An exposed patch of aromatic side chains poses a particular chemical problem. A binder has to fit against broad, rigid rings while accommodating the polar backbone and charged groups between them, all of which give up water when covered. The patch considered here belongs to an S-protein homolog from Kalanchoe fedtschenkoi, and the binder is an 85-residue minibinder that meets it with two helices.

Target sequence: MRSLLLIALVCTWVLNGDAETNEDLQWAKTHVRLFNKSERGVSMVEQCWSSDDDLGPHTVGFGQYYEFTFRPNWWGTTKFMCKVMFNNDGVWKYFLAYKYWRDSPVCAAKRQCDWDVNETQACRFDGQVCIKYT

Starting binder sequence: GEEEKLRKKLVKGFKKQYNDLAEELKERQEEAEAGNPNLKVITHVYNFANQREKILKEVVGDDEELKELLKGIGEKKEEVKKLLQ

This is the structural model for those sequences.
């Protein structure tokens, strides 16, 4: 029927099907940074989450960044959503900071996905993706 | 038992993978039809679909849901290949 070795390898992948996986495979550790590039020079509160993890809120001073790390899952379904609020004004802005299909081709080579985040949009450092809020 | 748990995990995982892949391909097709193909992402989608099709072929057995997913991913692989040509 099938090689038991291949089935065992797939079982290992399925059983480890969260965002953390083996370092020796294509889903190597990825870093995401959100840089506060406020046009007003004010503080930013950010909070990011996936389907499995909520990383909690963090305050990021102007010109500083918040960093988180993860390993994309084997299925290619890893996503991280972030929300940001500037100057504690109560207005949350949302953007998808990581989507495997969009970001892996650019970010995987350097294992680095960096975003310039301001009051109107978030732009990835390579300049090829800008997400206007809402 | 354990074999049925594994089968359910494989079906669930490949189903979610297929759905995400299909959605991604639809977006890339729309961009390409509008004259703005994203060749880097399209290439990534193709390579991913090709690799996962090969793996799914090895584990599909007689499971009807996995067979349908195998057929589906093969069709999407060919659709995305056309965007690269």
């Amino acid at each position: 029927m099938r090689s038991l070795l291949l089935i065992a390898l797939v079982c290992t992948w399925v059983l480890n099907g969260d965002a953390e996986t083996n370092e020796d495979l294509q889903w190597a550790k990825t870093h995401v940074r959100l840089f506060n590039k406020s046009e007003r020079g004010v503080s930013m509160v950010e909070q990011c989450w996936s389907s499995d993890d909520d990383l909690g809120p963090h305050t990021v001073g102007f010109g500083q960044y918040y960093e988180f790390t993860f390993r994309p899952n084997w299925w290619g379904t890893t996503k991280f959503m972030c929300k940001v609020m500037f100057n504690n004004d109560g207005v949350w802005k949302y953007f998808l900071a990581y989507k495997y299909w969009r970001d892996s081709p650019v970010c995987a080579a350097k294992r680095q996905c960096d975003w310039d985040v301001n009051e109107t949009q978030a732009c990835r450092f390579d300049g090829q993706v800008c997400i206007k809020y809402t | 038992g354990e074999e049925e748990k594994l089968r359910k995990k494989l079906v669930k995982g490949f189903k979610k993978q297929y759905n995400d892949l299909a959605e991604e391909l639809k977006e890339r097709q729309e961009e390409a039809e509008a004259g703005n193909p994203n060749l880097k992402v399209i290439t990534h989608v193709y390579n991913f679909a090709n690799q996962r099709e090969k793996i799914l072929k090895e584990v599909v057995g007689d499971d009807e849901e996995l067979k349908e997913l195998l057929k589906g991913i093969g069709e999407k692989k060919e659709e995305v290949k056309k965007l690269l040509q």

The structures here are models, so every effect on binding is a prediction rather than a measurement. Each variant is built on and compared with the parent, meaning the best design so far, and all substitutions are in the binder.

The site includes a target loop running from Trp74 to Thr77, a strand carrying Lys99, and a helical stretch from Tyr100 to Val106. The target's N-terminal helix lies to one side.

## Variant 1: position 48

The substitution p.Phe48Tyr is predicted to diminish binding. In the parent, Phe48 on the binder's second helix lies against the target's Trp75, Gly76, Tyr100 and Trp101, spanning the loop and the helical stretch. Tyrosine keeps the ring and adds a hydroxyl, which may be hard to fit or to satisfy in such enclosed surroundings. The variant yields no reliable model of the complex, so this explanation rests on the parent's structure.

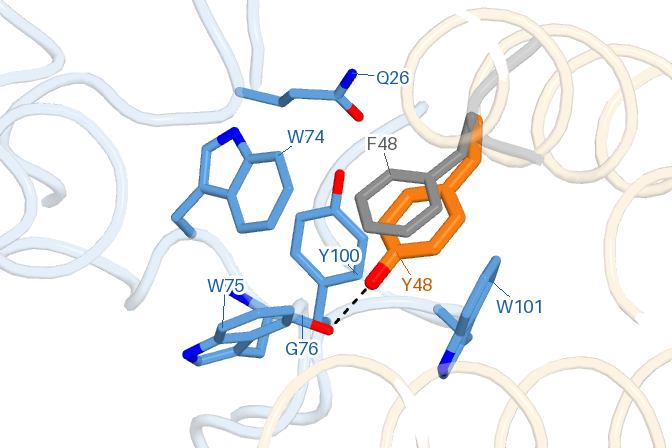
The site of p.Phe48Tyr, with the old side chain in gray, the new one in orange, and target residues including Trp75, Gly76, Tyr100 and Trp101 in blue. Dashes in these pictures mark polar contacts in a single prediction; the text goes by what most predictions agree on, which may be fewer bonds.

## Variant 2: position 9

p.Lys9His is predicted to be neutral. Lys9, on the first helix, rests against the target's Leu15, whereas histidine only grazes the target's Trp75. A backbone hydrogen bond from the binder's Glu58 to the target's Arg2 also disappears. Neither contact with this N-terminal part of the target seems to contribute much, and the parent is retained.

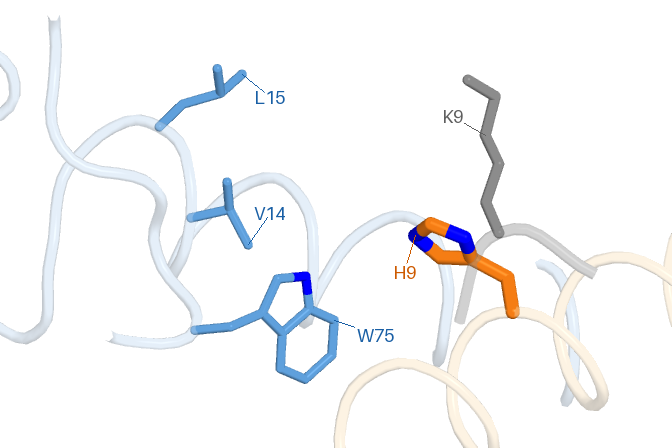
p.Lys9His beside the target's Val14, Leu15 and Trp75.

## Variant 3: position 52

With p.Arg52Met, predicted affinity falls. Arg52, on the second helix, both lies against the target's Trp74 and hydrogen bonds to its backbone. Methionine is also long and flexible, but its side chain has no hydrogen-bond donor. Losing that link to the loop is a plausible cause, although the variant's placement is too uncertain to show what methionine does.

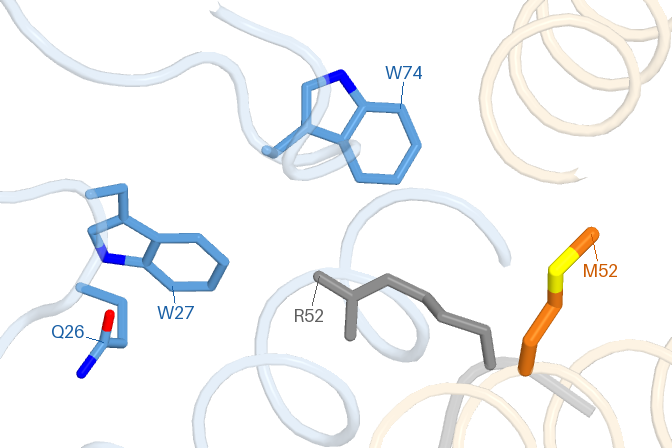
p.Arg52Met with the target's Gln26, Trp27 and Trp74.

## Variant 4: positions 44 and 59

The pair p.His44Met + p.Val59Ser is inferior by the score. Both positions are on the second helix. In the parent, His44 hydrogen bonds to the target's Tyr100 and contacts Tyr100, Trp101 and Pro105, while Val59 touches the target's Val10. The variant removes a ring at one position and a nonpolar branch at the other. No dependable binding arrangement emerges, and the two effects cannot be separated.

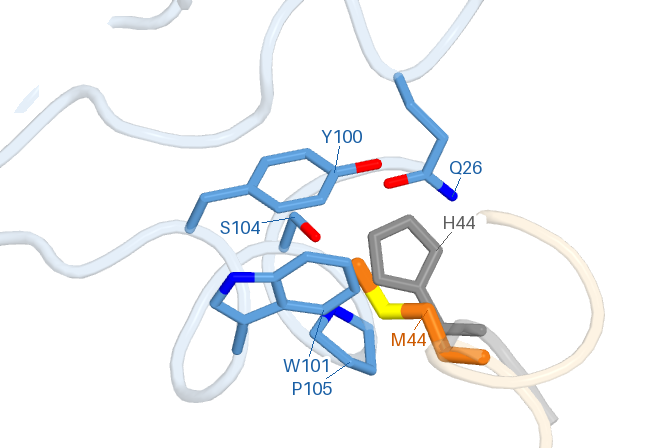
The p.His44Met substitution near the target's Tyr100, Trp101, Ser104 and Pro105.

## Variant 5: position 20

p.Asp20Ser is predicted to boost binding greatly. Asp20, on the first helix, simply rests against the target's Thr77. Serine instead forms hydrogen bonds to the backbone of Gly76 and to Trp101, linking the binder to both the target loop and the helical stretch. A small neutral hydroxyl probably suits this spot because it finds partners without requiring a carboxylate to shed its water.

The binder's Leu6 and Lys9 lose their respective contacts with the target's Cys11 and Leu15, yet the balance remains strongly favorable. This variant becomes the parent.

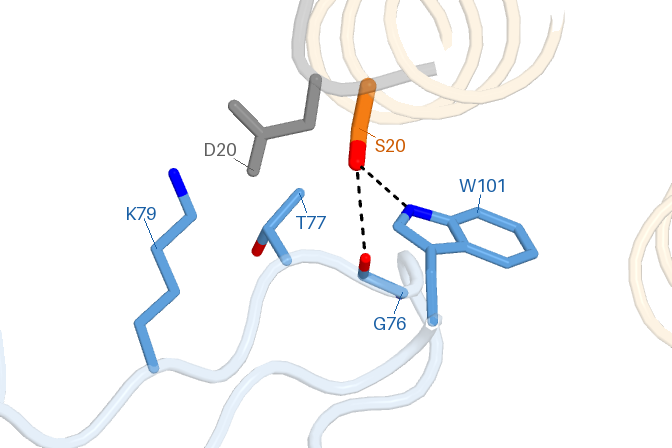
p.Asp20Ser among the target's Gly76, Thr77, Lys79 and Trp101.

## Variant 6: positions 25 and 44

Together, p.Leu25Val + p.His44Phe are predicted to be beneficial. Position 25, on the first helix, has no persistent target contact as either leucine or valine. At position 44, phenylalanine gives up the hydrogen bond to the target's Tyr100 but still lies against Tyr100, Trp101 and Pro105, and it also reaches Ser104. The binder's Val59 gains a contact with the target's Leu6.

A nonpolar ring is a reasonable match for this wall of aromatic and proline rings. However, valine could act through the binder's own structure, so the gain belongs to the pair. Both substitutions join Ser20 in the new parent.

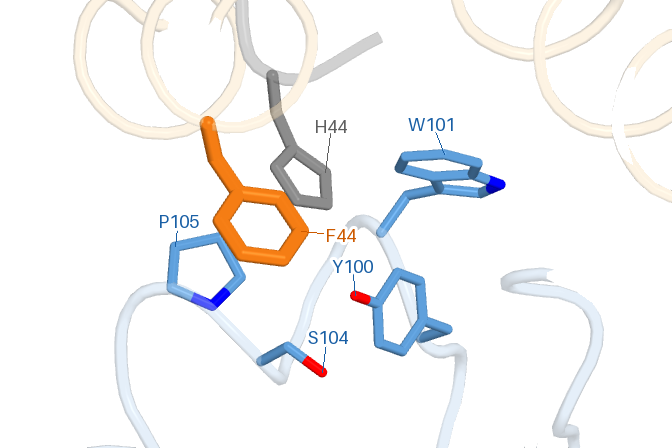
p.His44Phe facing the target's Tyr100, Trp101, Ser104 and Pro105.

## Variant 7: position 16

p.Lys16Tyr is predicted to destabilize the complex. In the current parent, Lys16 on the first helix runs along the target's Trp75 and Thr77. Tyrosine keeps only the Thr77 contact, and a new contact between the binder's Leu10 and the target's Cys11 does not compensate. The flexible lysine chain may follow the loop more closely than a rigid ring can.

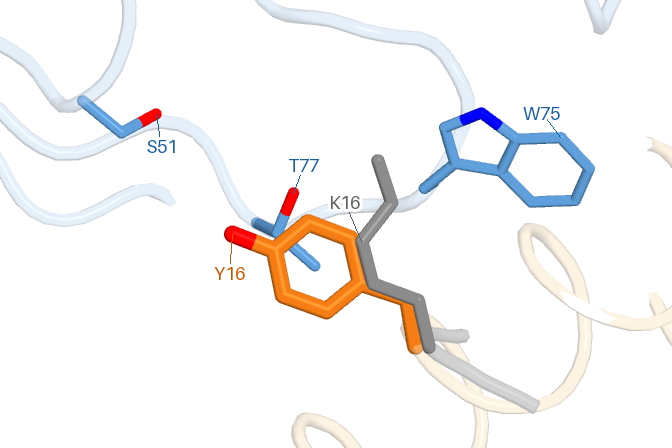
p.Lys16Tyr next to the target's Ser51, Trp75 and Thr77.

## Variant 8: position 51

Predicted affinity is essentially unchanged by p.Gln51Glu. Gln51, on the second helix, just brushes the target's Trp13, and glutamate makes no lasting target contact. Elsewhere, the binder's Val59 picks up the target's Val10. The added charge probably stays in water, where it costs and contributes little. The parent keeps glutamine.

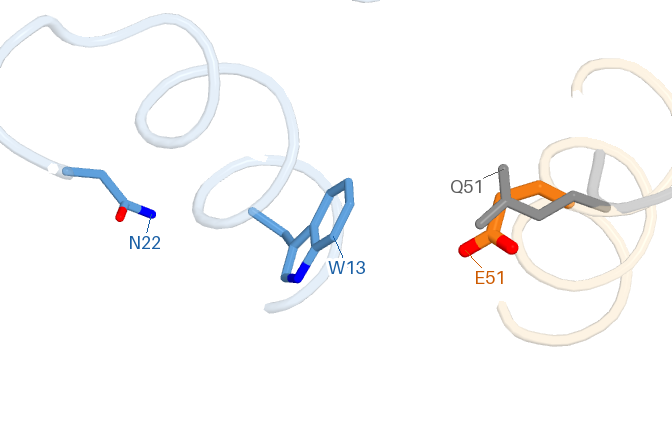
p.Gln51Glu with the target's Trp13 and Asn22.

## Variant 9: position 24

Predicted affinity falls sharply with p.Glu24Lys. Glu24, on the first helix, forms a salt bridge with the target's Lys99 and lies against Trp101. Lysine preserves the Trp101 contact but cannot pair with another positive charge.

The binder also shifts on the target. Its Lys16 leaves the target's Trp75 and Thr77, and its Ser20 loses the hydrogen bond to Gly76. New hydrogen bonds, from the binder's Gln17 to the target's Trp74 backbone and from the Phe44 backbone to the target's Gln26, do not make up the difference. The salt bridge may therefore help position the whole first helix.

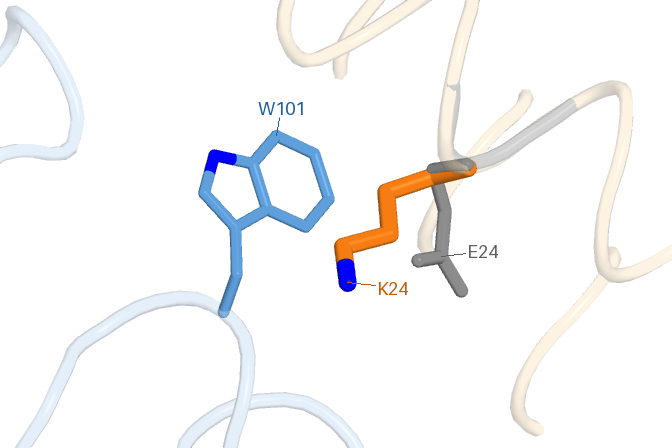
p.Glu24Lys near the target's Trp101, with the parent binder superimposed on the variant's pose.

## Variant 10: position 24

p.Glu24Leu is far inferior by the score. Leucine could in principle cover the target's Trp101, but it offers Lys99 no charged partner, and the modeled complex is too uncertain for contacts to be assigned. Since leucine is neutral, repulsion cannot be the whole explanation at this position. Loss of the carboxylate is what this variant shares with the lysine one.

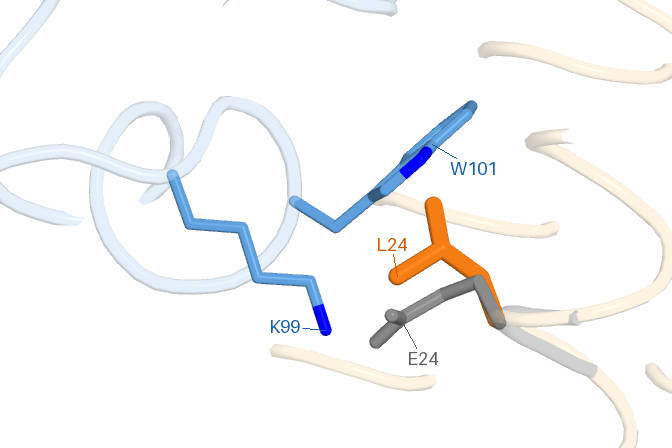
p.Glu24Leu with the target's Lys99 and Trp101, the variant being superimposed on the parent's pose.

## Variant 11: position 44

The substitution p.Phe44Lys is predicted to be strongly deleterious. Lysine hydrogen bonds to the target's Tyr100, as histidine once did, and still touches Tyr100 and Pro105, but it loses Trp101 and Ser104. The binder's Phe48 gains the target's Trp75, while its Lys16 loses Trp75 and Thr77. Broad coverage by a ring appears more valuable here than the hydrogen bond, and placing a charge against this largely nonpolar surface may add to the cost.

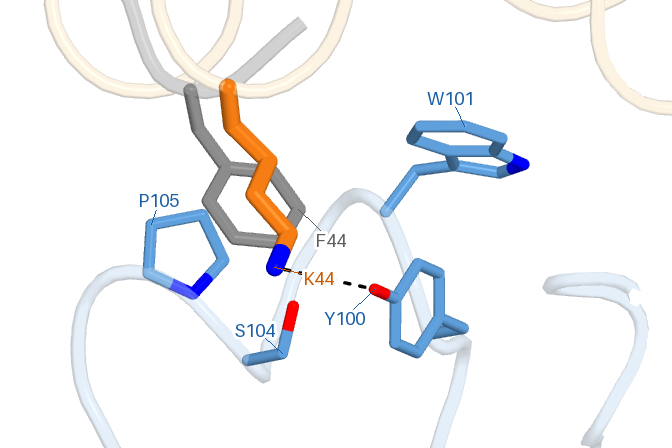
p.Phe44Lys against the target's Tyr100, Trp101, Ser104 and Pro105.

## Variant 12: position 59

p.Val59Tyr leaves predicted binding about where it was. Valine touches Leu6 on the target's N-terminal helix, and the larger tyrosine reaches both Leu6 and Leu9. The binder's Leu10 also meets the target's Leu6. There is apparently room for a ring, but extra contact in this region brings no clear advantage, so valine stays.

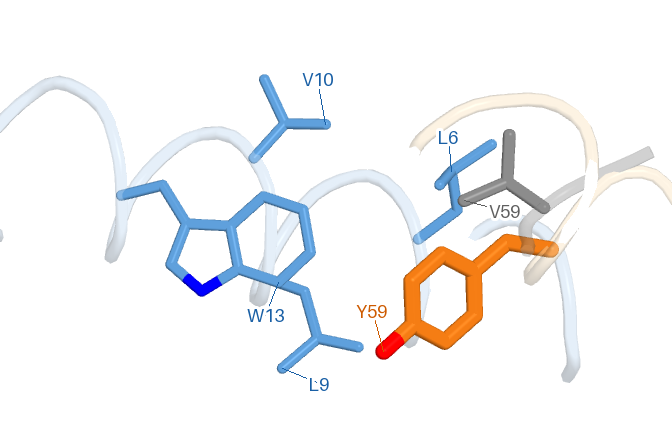
p.Val59Tyr alongside the target's Leu6, Leu9, Val10 and Trp13.

## Variant 13: position 20

p.Ser20Met is predicted to destabilize the complex severely. Methionine loses the hydrogen bonds to the target's Gly76 and Trp101 and rests on Thr77, as aspartate did. Other first-helix contacts go too: the binder's Lys16 leaves Trp75, Leu21 leaves Trp101, and Glu27 no longer pairs with Lys99. The binder's Val41 and Val59 gain contacts with the target's Pro105 and Val10, without offsetting the loss. The aspartate, serine and methionine results together suggest a need for a small, uncharged hydrogen-bonding group.

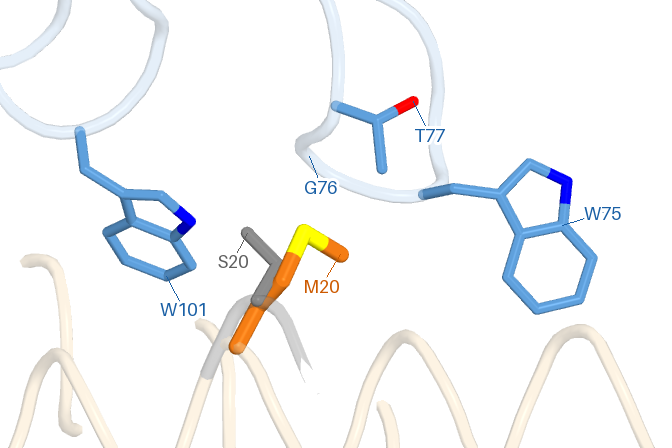
p.Ser20Met with the target's Trp75, Gly76, Thr77 and Trp101.

## Variant 14: position 51

By the score, p.Gln51Ser is on a par with the parent. The shorter side chain gives up the faint contact with the target's Trp13 and finds no steady replacement. Both shortening this residue and charging it have little predicted effect, as expected for a position at the margin of the interface. Glutamine is retained.

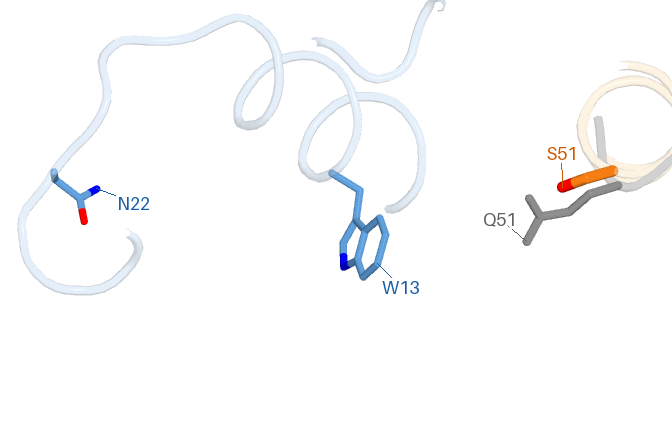
p.Gln51Ser near the target's Trp13 and Asn22.

## Variant 15: positions 44 and 55

The combination p.Phe44Leu + p.Ile55Trp is predicted to diminish binding greatly. Leucine retains the target's Tyr100, Trp101 and Pro105 but loses Ser104. Ile55, further along the second helix, touches the target's Val10 and Trp74, and tryptophan adds Cys11 to these.

The binder's Leu6, Leu10 and Phe48 gain contacts, but Lys16 comes away from the target loop and Ser20 loses its bond to Gly76. Either the missing ring at 44 or the added bulk at 55 could disturb the fit, and this variant cannot distinguish them.

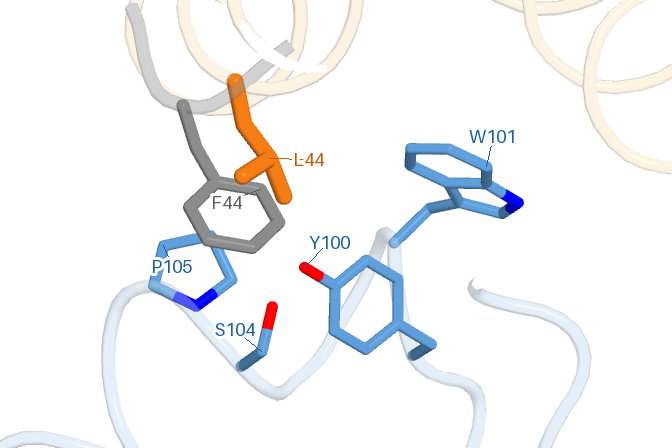
The p.Phe44Leu substitution beside the target's Tyr100, Trp101, Ser104 and Pro105.

## Variant 16: position 24

With p.Glu24Phe, predicted affinity falls steeply. The ring lies against the target's Trp101, but the salt bridge from this position to Lys99 is gone. The binder's neighboring Glu23 now pairs with the target's Lys79 and Lys99, and Phe48 gains Trp75. Meanwhile, the binder's Phe14, Lys16 and Ser20 lose their respective links to Trp74, Trp75 and Gly76. An acid one residue away is seemingly no substitute, which suggests that the location of the salt bridge matters as well as its presence.

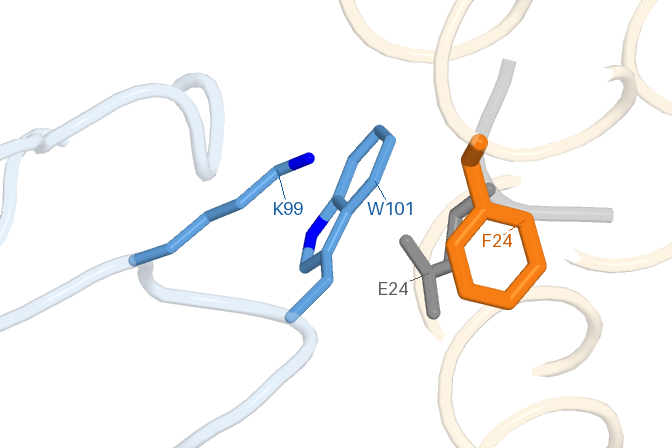
p.Glu24Phe with the target's Lys99 and Trp101.

## Variant 17: position 45

p.Val45Phe is predicted to be highly deleterious. Valine and phenylalanine both contact the target's Trp101 from the second helix, so the larger residue gains no new partner. Elsewhere, the binder's Lys16 loses the target's Trp75 and Thr77, and its Val59 loses the target's Leu6. The local contact alone does not explain the result. One possibility is that the ring overfills the space beside Trp101 and unseats other parts of the binder.

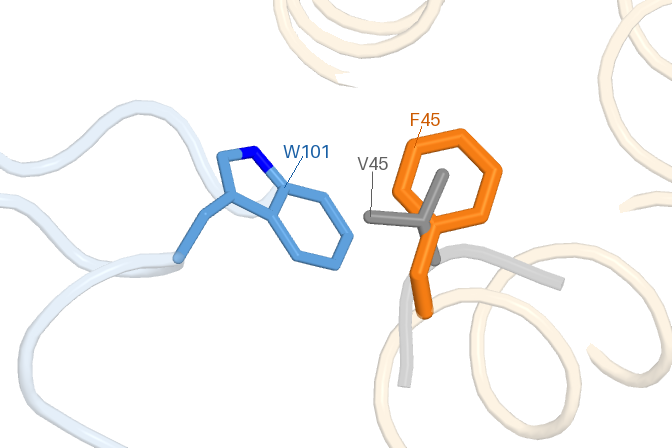
p.Val45Phe against the target's Trp101.

## Variant 18: positions 24 and 27

p.Glu24Arg + p.Glu27Asp is predicted to destabilize the complex greatly. In the parent, both glutamates reach from the first helix to pair with the target's Lys99. Arginine keeps only the Trp101 contact, and aspartate, although still acidic, makes no steady contact at all.

The binder shifts, with Ser20 losing its hydrogen bonds to the target's Gly76 and Trp101 and Lys16 losing Trp75. Its Gln17 engages the target's Trp74, and its Glu3 touches the target's Met1. The result agrees with the other replacements of Glu24, so it says little about the separate cost of shortening Glu27.

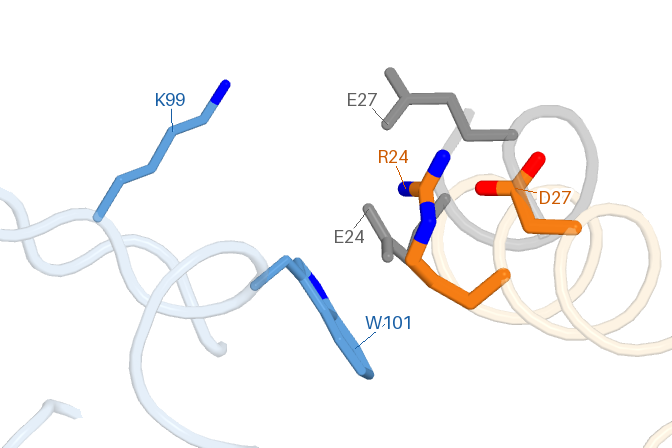
p.Glu24Arg + p.Glu27Asp with the target's Lys99 and Trp101.

## The resulting design

The best design overall is variant 6, which carries p.Asp20Ser + p.Leu25Val + p.His44Phe relative to the start. It is far superior to the starting design by the score, and its interface is modeled with confidence.

Final binder sequence: GEEEKLRKKLVKGFKKQYNSLAEEVKERQEEAEAGNPNLKVITFVYNFANQREKILKEVVGDDEELKELLKGIGEKKEEVKKLLQ

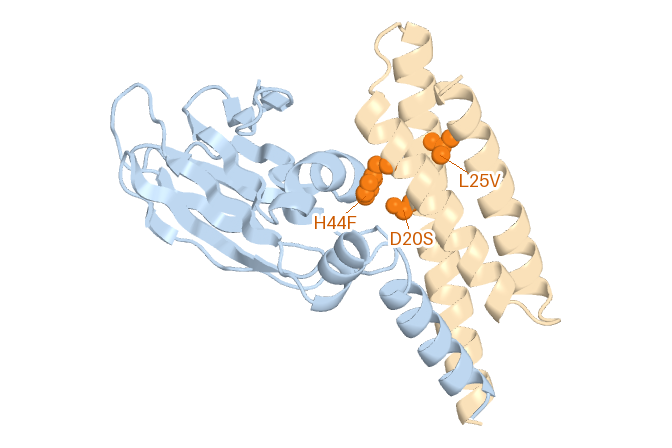
The whole final complex, with the target in pale blue, the binder in pale orange, and side chains that differ from the start as orange spheres.

## What this target wants from a binder

The predictions favor a binder that surrounds the target's Trp101 while holding the loop from Trp74 to Thr77. On the binder's first helix, this means a small hydroxyl at position 20, bonded to Gly76 and Trp101, and a glutamate at 24, paired with Lys99. The binder's Glu27 shares that lysine, and its flexible Lys16 follows the loop. Its Phe14, Gln17 and Leu21 also cover the target's tryptophans, although their preferences are untested.

On the second helix, the models favor an aromatic ring at 44, a compact nonpolar residue at 45, phenylalanine at 48, and an arginine at 52 that can reach the target's Trp74 backbone. Binder positions 9, 51 and 59 tolerate the single substitutions tried, with no clear gain.

The predictions argue against removing the acid at 24, placing aspartate or methionine at 20, putting lysine at 44 or methionine at 52, and introducing tyrosine at 16 or 48 or phenylalanine at 45. Although this target surface is rich in aromatic rings, it appears to favor well-fitted side chains and precisely placed polar groups over added hydrophobic bulk.